# Fitting a helical minibinder to a Flavobacterium Rieske domain protein

This site asks a binder to handle two kinds of chemistry at once. One part is a greasy helix, rich in leucine. The other is a spread of loops and short strands where nonpolar side chains sit among serines, asparagines and backbone polar groups. A binder has to cover the oily surfaces without stranding their polar neighbors away from water.

The target is a Rieske domain-containing protein from Flavobacterium, possibly just one domain of it: MKKIWLLTLFVSVLFSCSDSGKSNKNPNLPNYSVNAYLDTNLPLYSNLKFISNPVFVPNFGAQGLIVIKTGEGTYNAFDAACPNEAANACAPLKIDGLNAVCSCDKSAYNLFSGLGNKEYPLKQYRAQLTGTVLHIYN

The starting design is a 79-residue minibinder with two helices: DPFSEEEEKEILKEMKKETKKIIFFLGDLIEVVRKDLKAAQKSGASEEIIAAIIKIMEFLVKEIDKYKEIYEELRSMLQ

In silico complex, binder last:
Amino acid sequence: MKKIWLLTLFVSVLFSCSDSGKSNKNPNLPNYSVNAYLDTNLPLYSNLKFISNPVFVPNFGAQGLIVIKTGEGTYNAFDAACPNEAANACAPLKIDGLNAVCSCDKSAYNLFSGLGNKEYPLKQYRAQLTGTVLHIYN
Amino acid sequence: DPFSEEEEKEILKEMKKETKKIIFFLGDLIEVVRKDLKAAQKSGASEEIIAAIIKIMEFLVKEIDKYKEIYEELRSMLQ
């Protein structure tokens, strides 16, 4: 009975996919405007040609961006601010393999999911590739 | 529905918890596959072997995306 009810809830969750906007609310982080264009052919961004090589991009959002290729033509882009600390209270998240690590609280966030062990996930921006140029925006 | 609102929220919390464990497990798996990719590149493995490892990583990322969407929906339902 419990397992069948959980399966029914699982199915209903799949049908309710349109309201994900609530997941971006984070009282710790201001909603900065981001409009970045990264040419993946430039040496500075050449790591973005490979799925396992995230890149830090300064001077956007609260404390810069962390960008990772997730598949053919697909990318995740996150703010480098620690999402469970007050804005600008900490140094930007440090890239460690496929994680971003907060120096203040030692929390780690997976760069494919944006999730860590604390309440708020990484703040995520939209990323769209057109030709060789990655457009990151909110 | 035979479940109270309190019972429903408790089940959603358990589903959210289990979904997050799956996401973390997939994350650990991708780290292992990434180490295999780096090792294969360093040893001069064929382009076919490198491409196969990359396809495994892409599959795991798609699985993470699927469970992340479920997780975020469960989270929004719990407020």

Every structure and outcome here reflects a model's prediction of the interface, not a laboratory measurement. Each step modifies the best design so far and is compared with it.

## Step 1: Met15 to Leu

Engineered into the starting design, the Met15 to Leu replacement is predicted to preserve binding. In the binder's first helix, Met15 rests against the target's Leu9 and Phe10. The shorter, branched leucine makes no steady contact, and binder Ile70 also loses target Leu14. These contacts appear dispensable, but nothing is gained, so methionine stays.

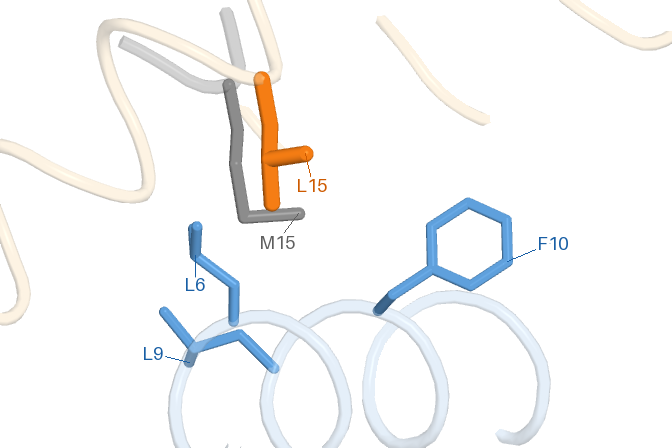
Met15 to Leu near target Leu6, Leu9 and Phe10, with the old side chain gray, the new one orange and the target's residues blue. These views use one predicted model apiece and draw its polar contacts as dashes; the text goes by what most predictions agree on, which may be fewer bonds.

## Step 2: Tyr71 to Trp and Arg75 to Phe

With Tyr71 to Trp and Arg75 to Phe, modelled binding rises sharply. Both positions lie in the binder's second helix. Tyr71 touches the target's Leu115, while the larger tryptophan reaches both Leu115 and Pro121. Arg75 only grazes the target, whereas phenylalanine settles against its Tyr120.

Broad aromatic faces suit leucine, proline and tyrosine, so better coverage of this nonpolar patch is a likely explanation. The replacements arrive together and neither can take the credit alone. Both are carried forward.

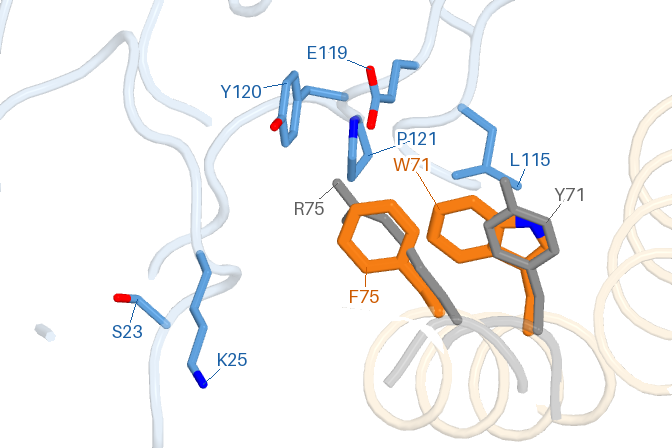
Tyr71 to Trp and Arg75 to Phe, with target residues including Leu115, Tyr120 and Pro121.

## Step 3: Arg34 to His

Evaluated next, Arg34 to His helps predicted binding. From the first helix, Arg34 hydrogen-bonds to the target's Ser52, including its backbone, and leans on Leu98. Histidine gives up the backbone bond but retains a bond to Ser52 and the contact with Leu98. Nearby, binder Glu31 gains a hydrogen bond to target Asn99.

A compact ring may serve this mixed polar and nonpolar spot with less loss of flexibility than a long arginine. His34 is kept.

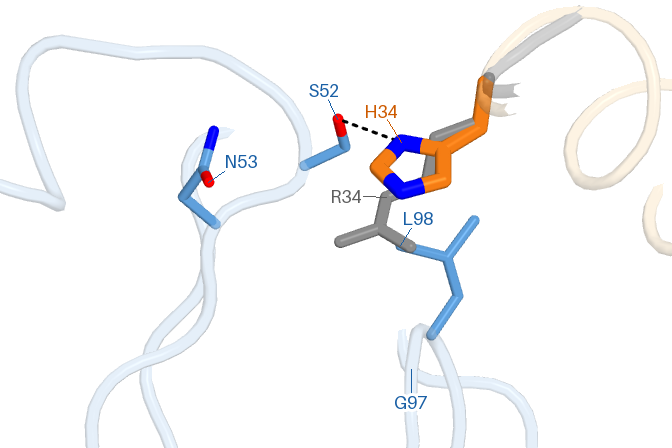
Arg34 to His beside target Ser52, Asn53, Gly97 and Leu98.

## Step 4: His34 to Leu and Ile64 to His

The variant with His34 to Leu and Ile64 to His is predicted to bind far worse and is dropped. The model cannot place it on the target with confidence, so there are no new contacts to read. Leucine cannot reproduce His34's hydrogen bond to target Ser52. In the second helix, histidine puts a polar ring where Ile64 lay against target Phe112 and Ser113. Either mismatch, or both, could be responsible.

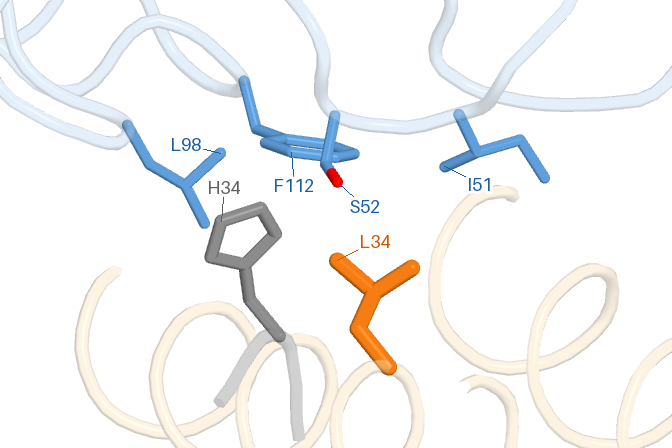
His34 to Leu, with target Ile51, Ser52, Leu98 and Phe112.

## Step 5: Gly27 to Phe, Ile54 to Glu and Met57 to Ile

Gly27 to Phe, Ile54 to Glu and Met57 to Ile: essentially no change in computed binding. Gly27, in the first helix, hardly reaches the target's Asn110, while phenylalanine spreads over Leu98, Asn99, Asn110 and Phe112. Positions 54 and 57 in the second helix still touch target Ile51.

Meanwhile, binder Ile23 loses target Leu115, and binder Glu31 loses its bond to Asn99. The new ring may simply trade one set of contacts for another. None of these replacements is retained.

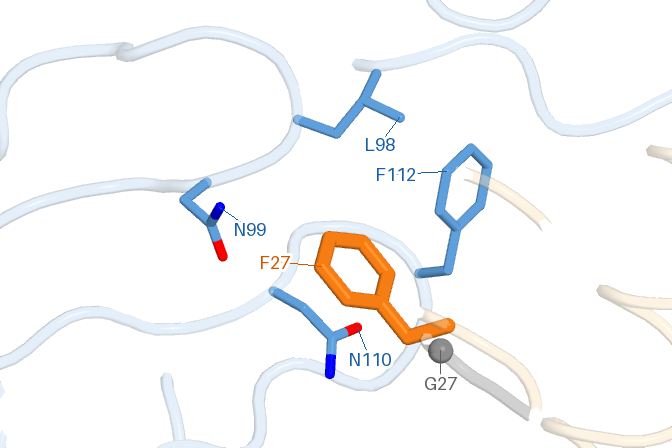
Gly27 to Phe among target Leu98, Asn99, Asn110 and Phe112.

## Step 6: Glu31 to Met and Leu74 to Lys

Replacing Glu31 with Met in the first helix and Leu74 with Lys in the second greatly weakens predicted binding. Methionine exchanges the hydrogen bond to target Asn99 for contact with Leu98. Lysine still touches target Val13, as leucine did, but brings a charge to a greasy helix.

The whole binder shifts, and its Phe75 comes away from target Asn24 and Tyr120. A new salt bridge between binder Glu7 and target Lys2 does not make up the loss. The shift may explain the outcome, but neither replacement can be singled out. Both are discarded.

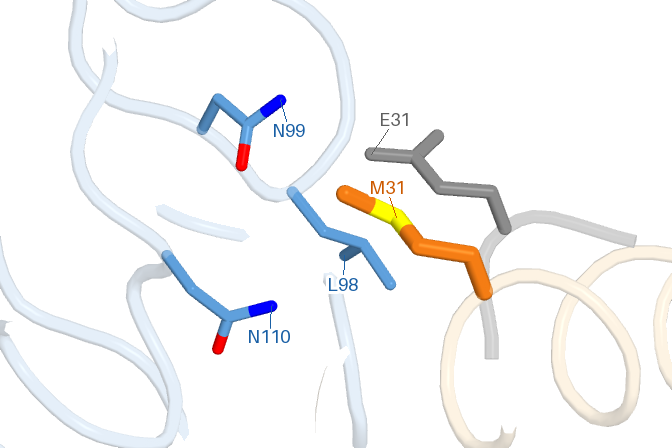
Glu31 to Met near target Leu98, Asn99 and Asn110.

## Step 7: Glu31 to Pro

Introduced into the best design so far, Glu31 to Pro loosens modelled binding severely. The bond to target Asn99 disappears, proline scarcely meets Leu98, and binder Ile54 loses target Ile51. Proline lacks the backbone hydrogen needed for normal helical bonding, so it probably distorts the first helix. Glutamate stays.

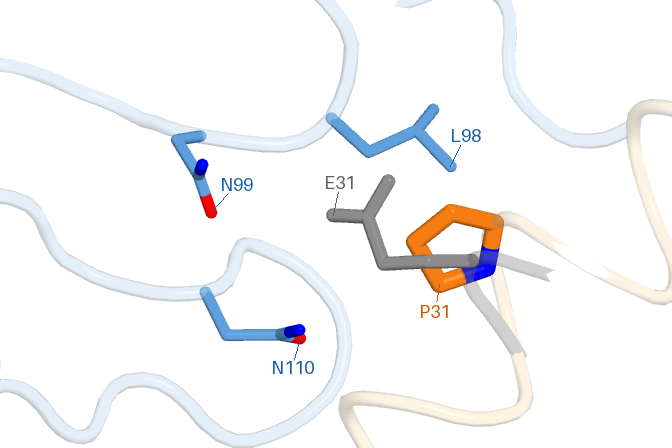
Glu31 to Pro, shown with target Leu98, Asn99 and Asn110.

## Step 8: Glu31 to Trp and Lys68 to Tyr

With Glu31 to Trp and Lys68 to Tyr, binding holds steady, according to the model. Tryptophan lies on target Leu98 and gives up the bond to Asn99. In the second helix, tyrosine keeps Lys68's contact with target Leu115 but loses its hydrogen bonds to Gln124 and the Ser113 backbone.

The pair is not adopted, but it shows that the Asn99 bond is not essential. Losing that bond is therefore unlikely to explain the two preceding outcomes by itself.

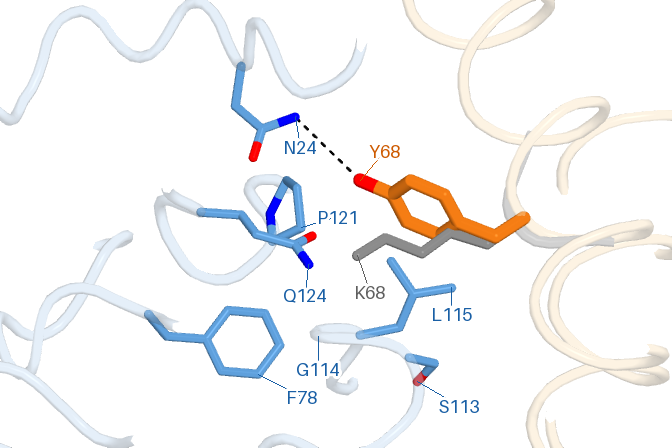
Lys68 to Tyr, with target residues including Ser113, Leu115 and Gln124.

## Step 9: Ile30 to Val, Val61 to Ala and Ser76 to Asn

Evaluated together, Ile30 to Val, Val61 to Ala and Ser76 to Asn improve predicted binding. Positions 30 and 61 face the target's Phe112 from different helices. Both shrink yet keep that contact, and position 61 also keeps target Thr70. Position 76 has no steady partner before or after.

Binder Met57 now reaches target Ser52 and Phe112 as well as Ile51. Smaller neighbors may let the helices sit more snugly around the phenylalanine, although the individual contributions are unresolved. All three replacements go forward.

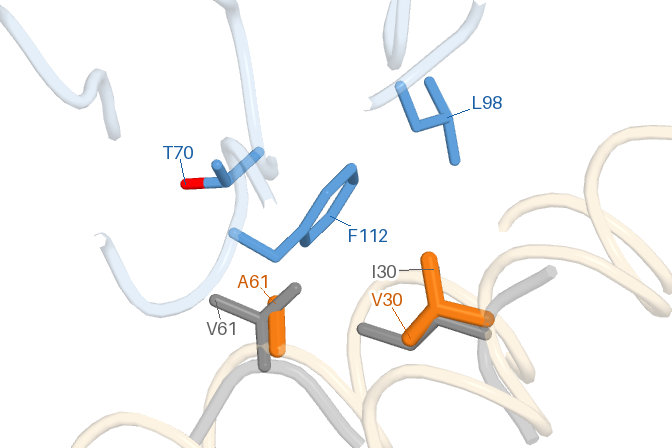
Val61 to Ala and Ile30 to Val around target Thr70, Leu98 and Phe112.

## Step 10: Met57 to Ile and Glu72 to Asp

The variant with Met57 to Ile and Glu72 to Asp shows no real gain or loss in predicted binding. Isoleucine holds on to target Ile51 and Phe112 but not Ser52. Binder Glu72, in the second helix, only brushes target Asn24, while aspartate hydrogen-bonds to it. Such a bond may do little more than replace one with water. The pair is set aside.

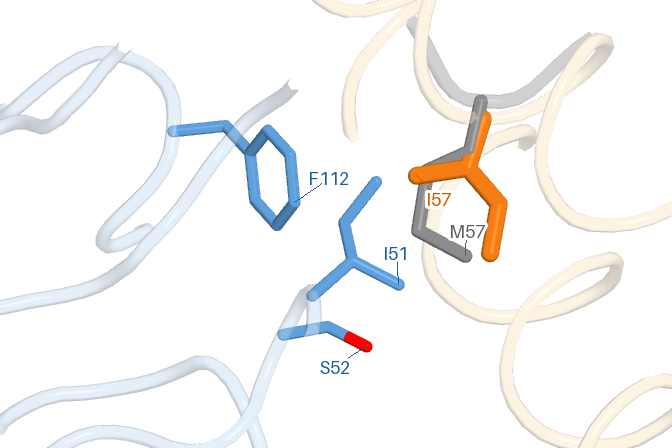
Met57 to Ile beside target Ile51, Ser52 and Phe112.

## Step 11: Val32 to Ala and Met57 to Ile

Val32 to Ala with Met57 to Ile: about the same modelled binding. Neither residue at position 32, in the first helix, makes steady contact with the target. Isoleucine again covers target Ile51 and Phe112, suggesting that either nonpolar side chain can do this job. Binder Glu31 gains a bond to target Asn110 without evident benefit, and the design is unchanged.

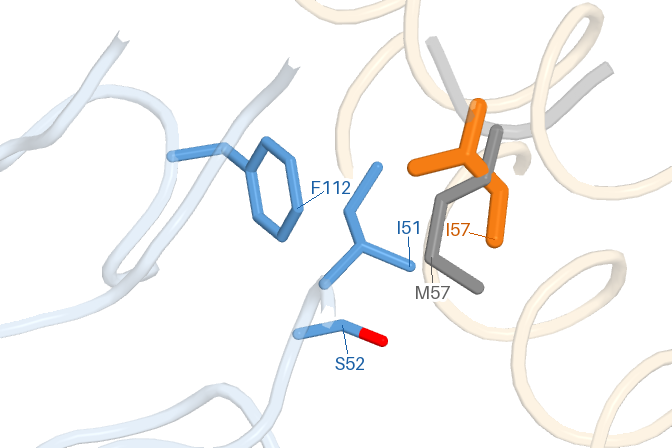
Met57 to Ile, with target Ile51, Ser52 and Phe112.

## Step 12: Met57 to Ile, Lys62 to Arg and Glu72 to Asp

In the second helix, Met57 to Ile, Lys62 to Arg and Glu72 to Asp leave predicted binding as it is. Ile57 behaves as before, and position 62 keeps its charge without finding a partner. This time Asp72 merely grazes target Lys22, so its earlier bond to Asn24 looks unreliable. Nothing is carried forward.

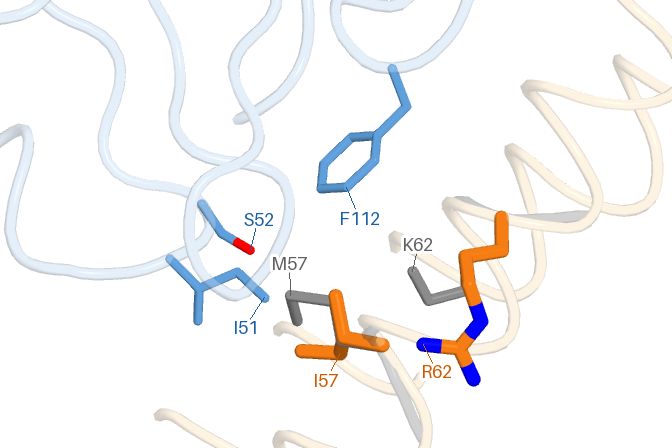
Met57 to Ile and Lys62 to Arg, with target Ile51, Ser52 and Phe112.

## Step 13: Phe3 to Pro, Glu58 to Ala and Glu73 to Tyr

Built into the best design so far, Phe3 to Pro, Glu58 to Ala and Glu73 to Tyr preserve computed binding. In the binder's opening loop, proline touches target Trp5 just as phenylalanine did. In the second helix, alanine gives up Glu58's firm contact with target Gly71 and its bond to the backbone of target Glu72.

Tyr73 loses glutamate's bond to target Ser18 but lies along Val13, Ser16 and Cys17. Added packing may offset lost hydrogen bonds, or each may matter little. The set is not kept.

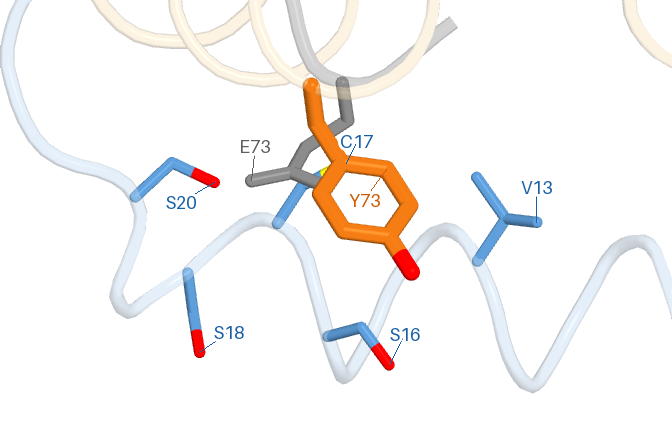
Glu73 to Tyr near target Val13, Ser16, Cys17 and Ser18.

## Step 14: Pro2 to Phe and Leu74 to Ala

With Pro2 to Phe and Leu74 to Ala, modelled binding holds level. Pro2, in the opening loop, rests on target Trp5, while phenylalanine only skims Leu6. Alanine is too short to maintain Leu74's contact with target Val13.

That contact thus appears expendable. If lysine at position 74 contributed to the earlier decline, its charge is a likelier cause than the absence of leucine. Neither replacement is adopted.

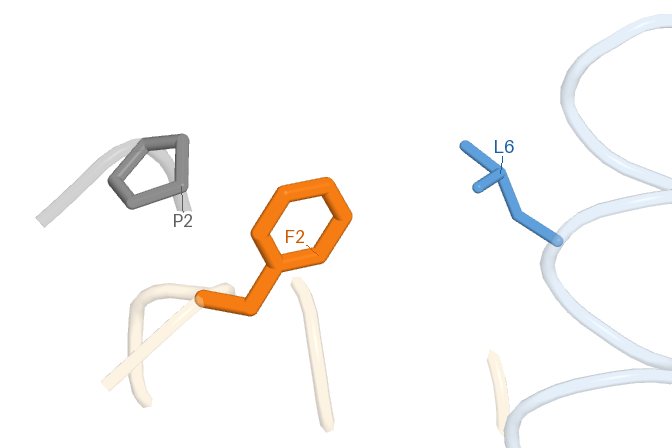
Pro2 to Phe near target Leu6, with the old binder laid onto the new pose.

## Step 15: Asp1 to Ser and Glu73 to Asp

Evaluated as a pair, Asp1 to Ser and Glu73 to Asp neither help nor hurt predicted binding. At the binder's tip, aspartate has no steady partner and serine hardly reaches target Trp5. The shorter Asp73 loses the bond to target Ser18 and close contact with Ser16. Again the Ser18 bond seems optional, and the best design so far stands.

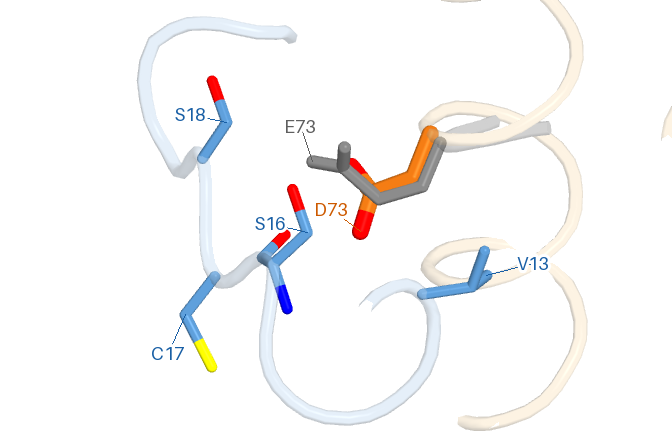
Glu73 to Asp beside target Val13, Ser16, Cys17 and Ser18.

## Step 16: Lys20 to Glu, Glu72 to Asp and Gln79 to Met

The variant with Lys20 to Glu, Glu72 to Asp and Gln79 to Met is predicted to bind about equally well. In the first helix, Lys20 lies on target Leu115 and bonds to the Gly116 backbone. Glutamate loses the bond and most of that contact, while Asp72 stays at the margin.

At the binder's tail, methionine meets target Lys25 and Tyr120, where glutamine only brushed Tyr120. Gains and losses may cancel, and the variant is set aside.

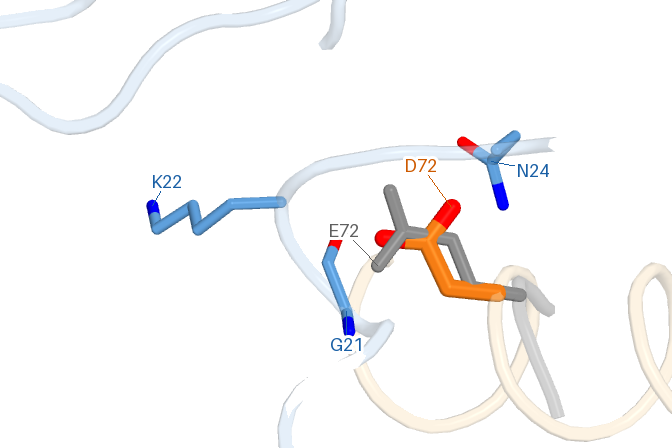
Glu72 to Asp near target Gly21, Lys22 and Asn24.

## Step 17: Ile54 to Glu

Ile54 to Glu: no appreciable change in predicted binding. Both side chains touch the target's Ile51. Glutamate may lay its carbon stem against the isoleucine while keeping its charge in water, which would fit a position at the rim of the interface. Ile54 remains.

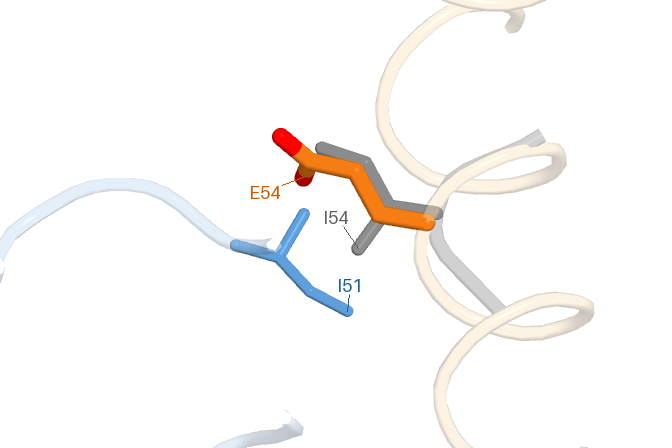
Ile54 to Glu beside target Ile51.

## Step 18: Pro2 to Phe and Phe24 to Asp

Pro2 to Phe in the opening loop and Phe24 to Asp in the first helix leave modelled binding much as it is. Phe2 makes only glancing contact with target Trp5. Phe24 covers target Leu115, Gly116 and Asn117, whereas aspartate scarcely reaches Asn117. Binder Lys20 gains a bond to Asn117, but the contacts do not clearly explain why losing the ring costs so little. The pair is not retained.

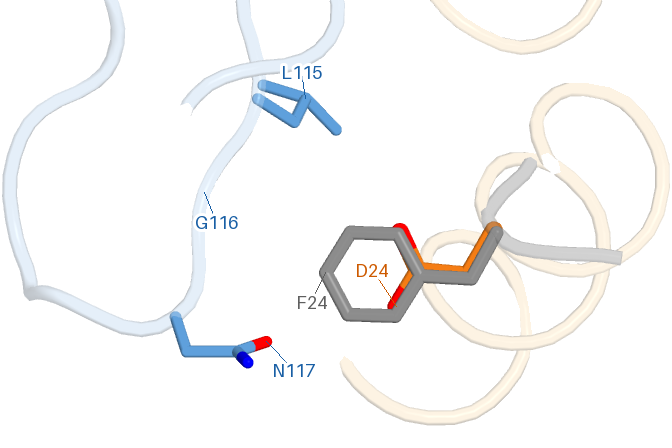
Phe24 to Asp near target Leu115, Gly116 and Asn117.

## What this target wants from a binder

The best design overall comes from step 9 and is predicted to bind far better than the start, with a confidently modelled interface. It carries Ile30 to Val, Arg34 to His, Val61 to Ala, Tyr71 to Trp, Arg75 to Phe and Ser76 to Asn.

Its sequence is: DPFSEEEEKEILKEMKKETKKIIFFLGDLVEVVHKDLKAAQKSGASEEIIAAIIKIMEFLAKEIDKYKEIWEELFNMLQ

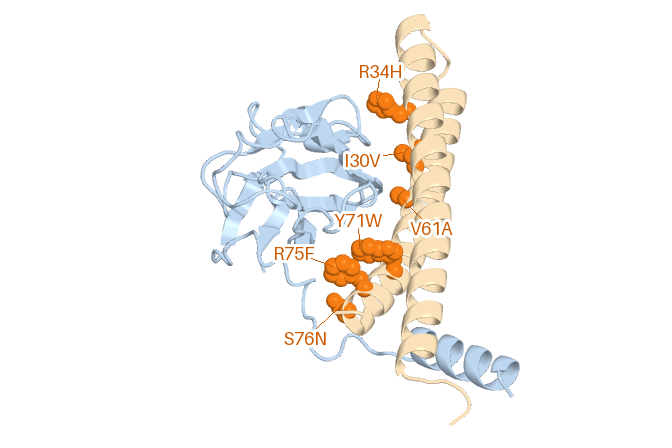
The whole final complex, with the target pale blue, the binder pale orange and the side chains that differ from the start as orange spheres.

The predictions favor large aromatic side chains at binder positions 71 and 75, together covering target Leu115, Tyr120 and Pro121. Around target Phe112 they favor a nonpolar cluster, with small residues at binder positions 30 and 61, methionine or isoleucine at 57, and isoleucine retained at 64. At binder position 34 they prefer histidine, which can hydrogen-bond to target Ser52 while touching Leu98.

The binder's opening loop and positions 15, 20, 24, 54, 72 and 73 look more forgiving, and extra contacts at the edges bring no clear predicted benefit. The models argue against proline at binder position 31, inside the helix. They also disfavor leucine at 34 paired with histidine at 64, and methionine at 31 paired with lysine at 74, without showing which member of each pair is at fault.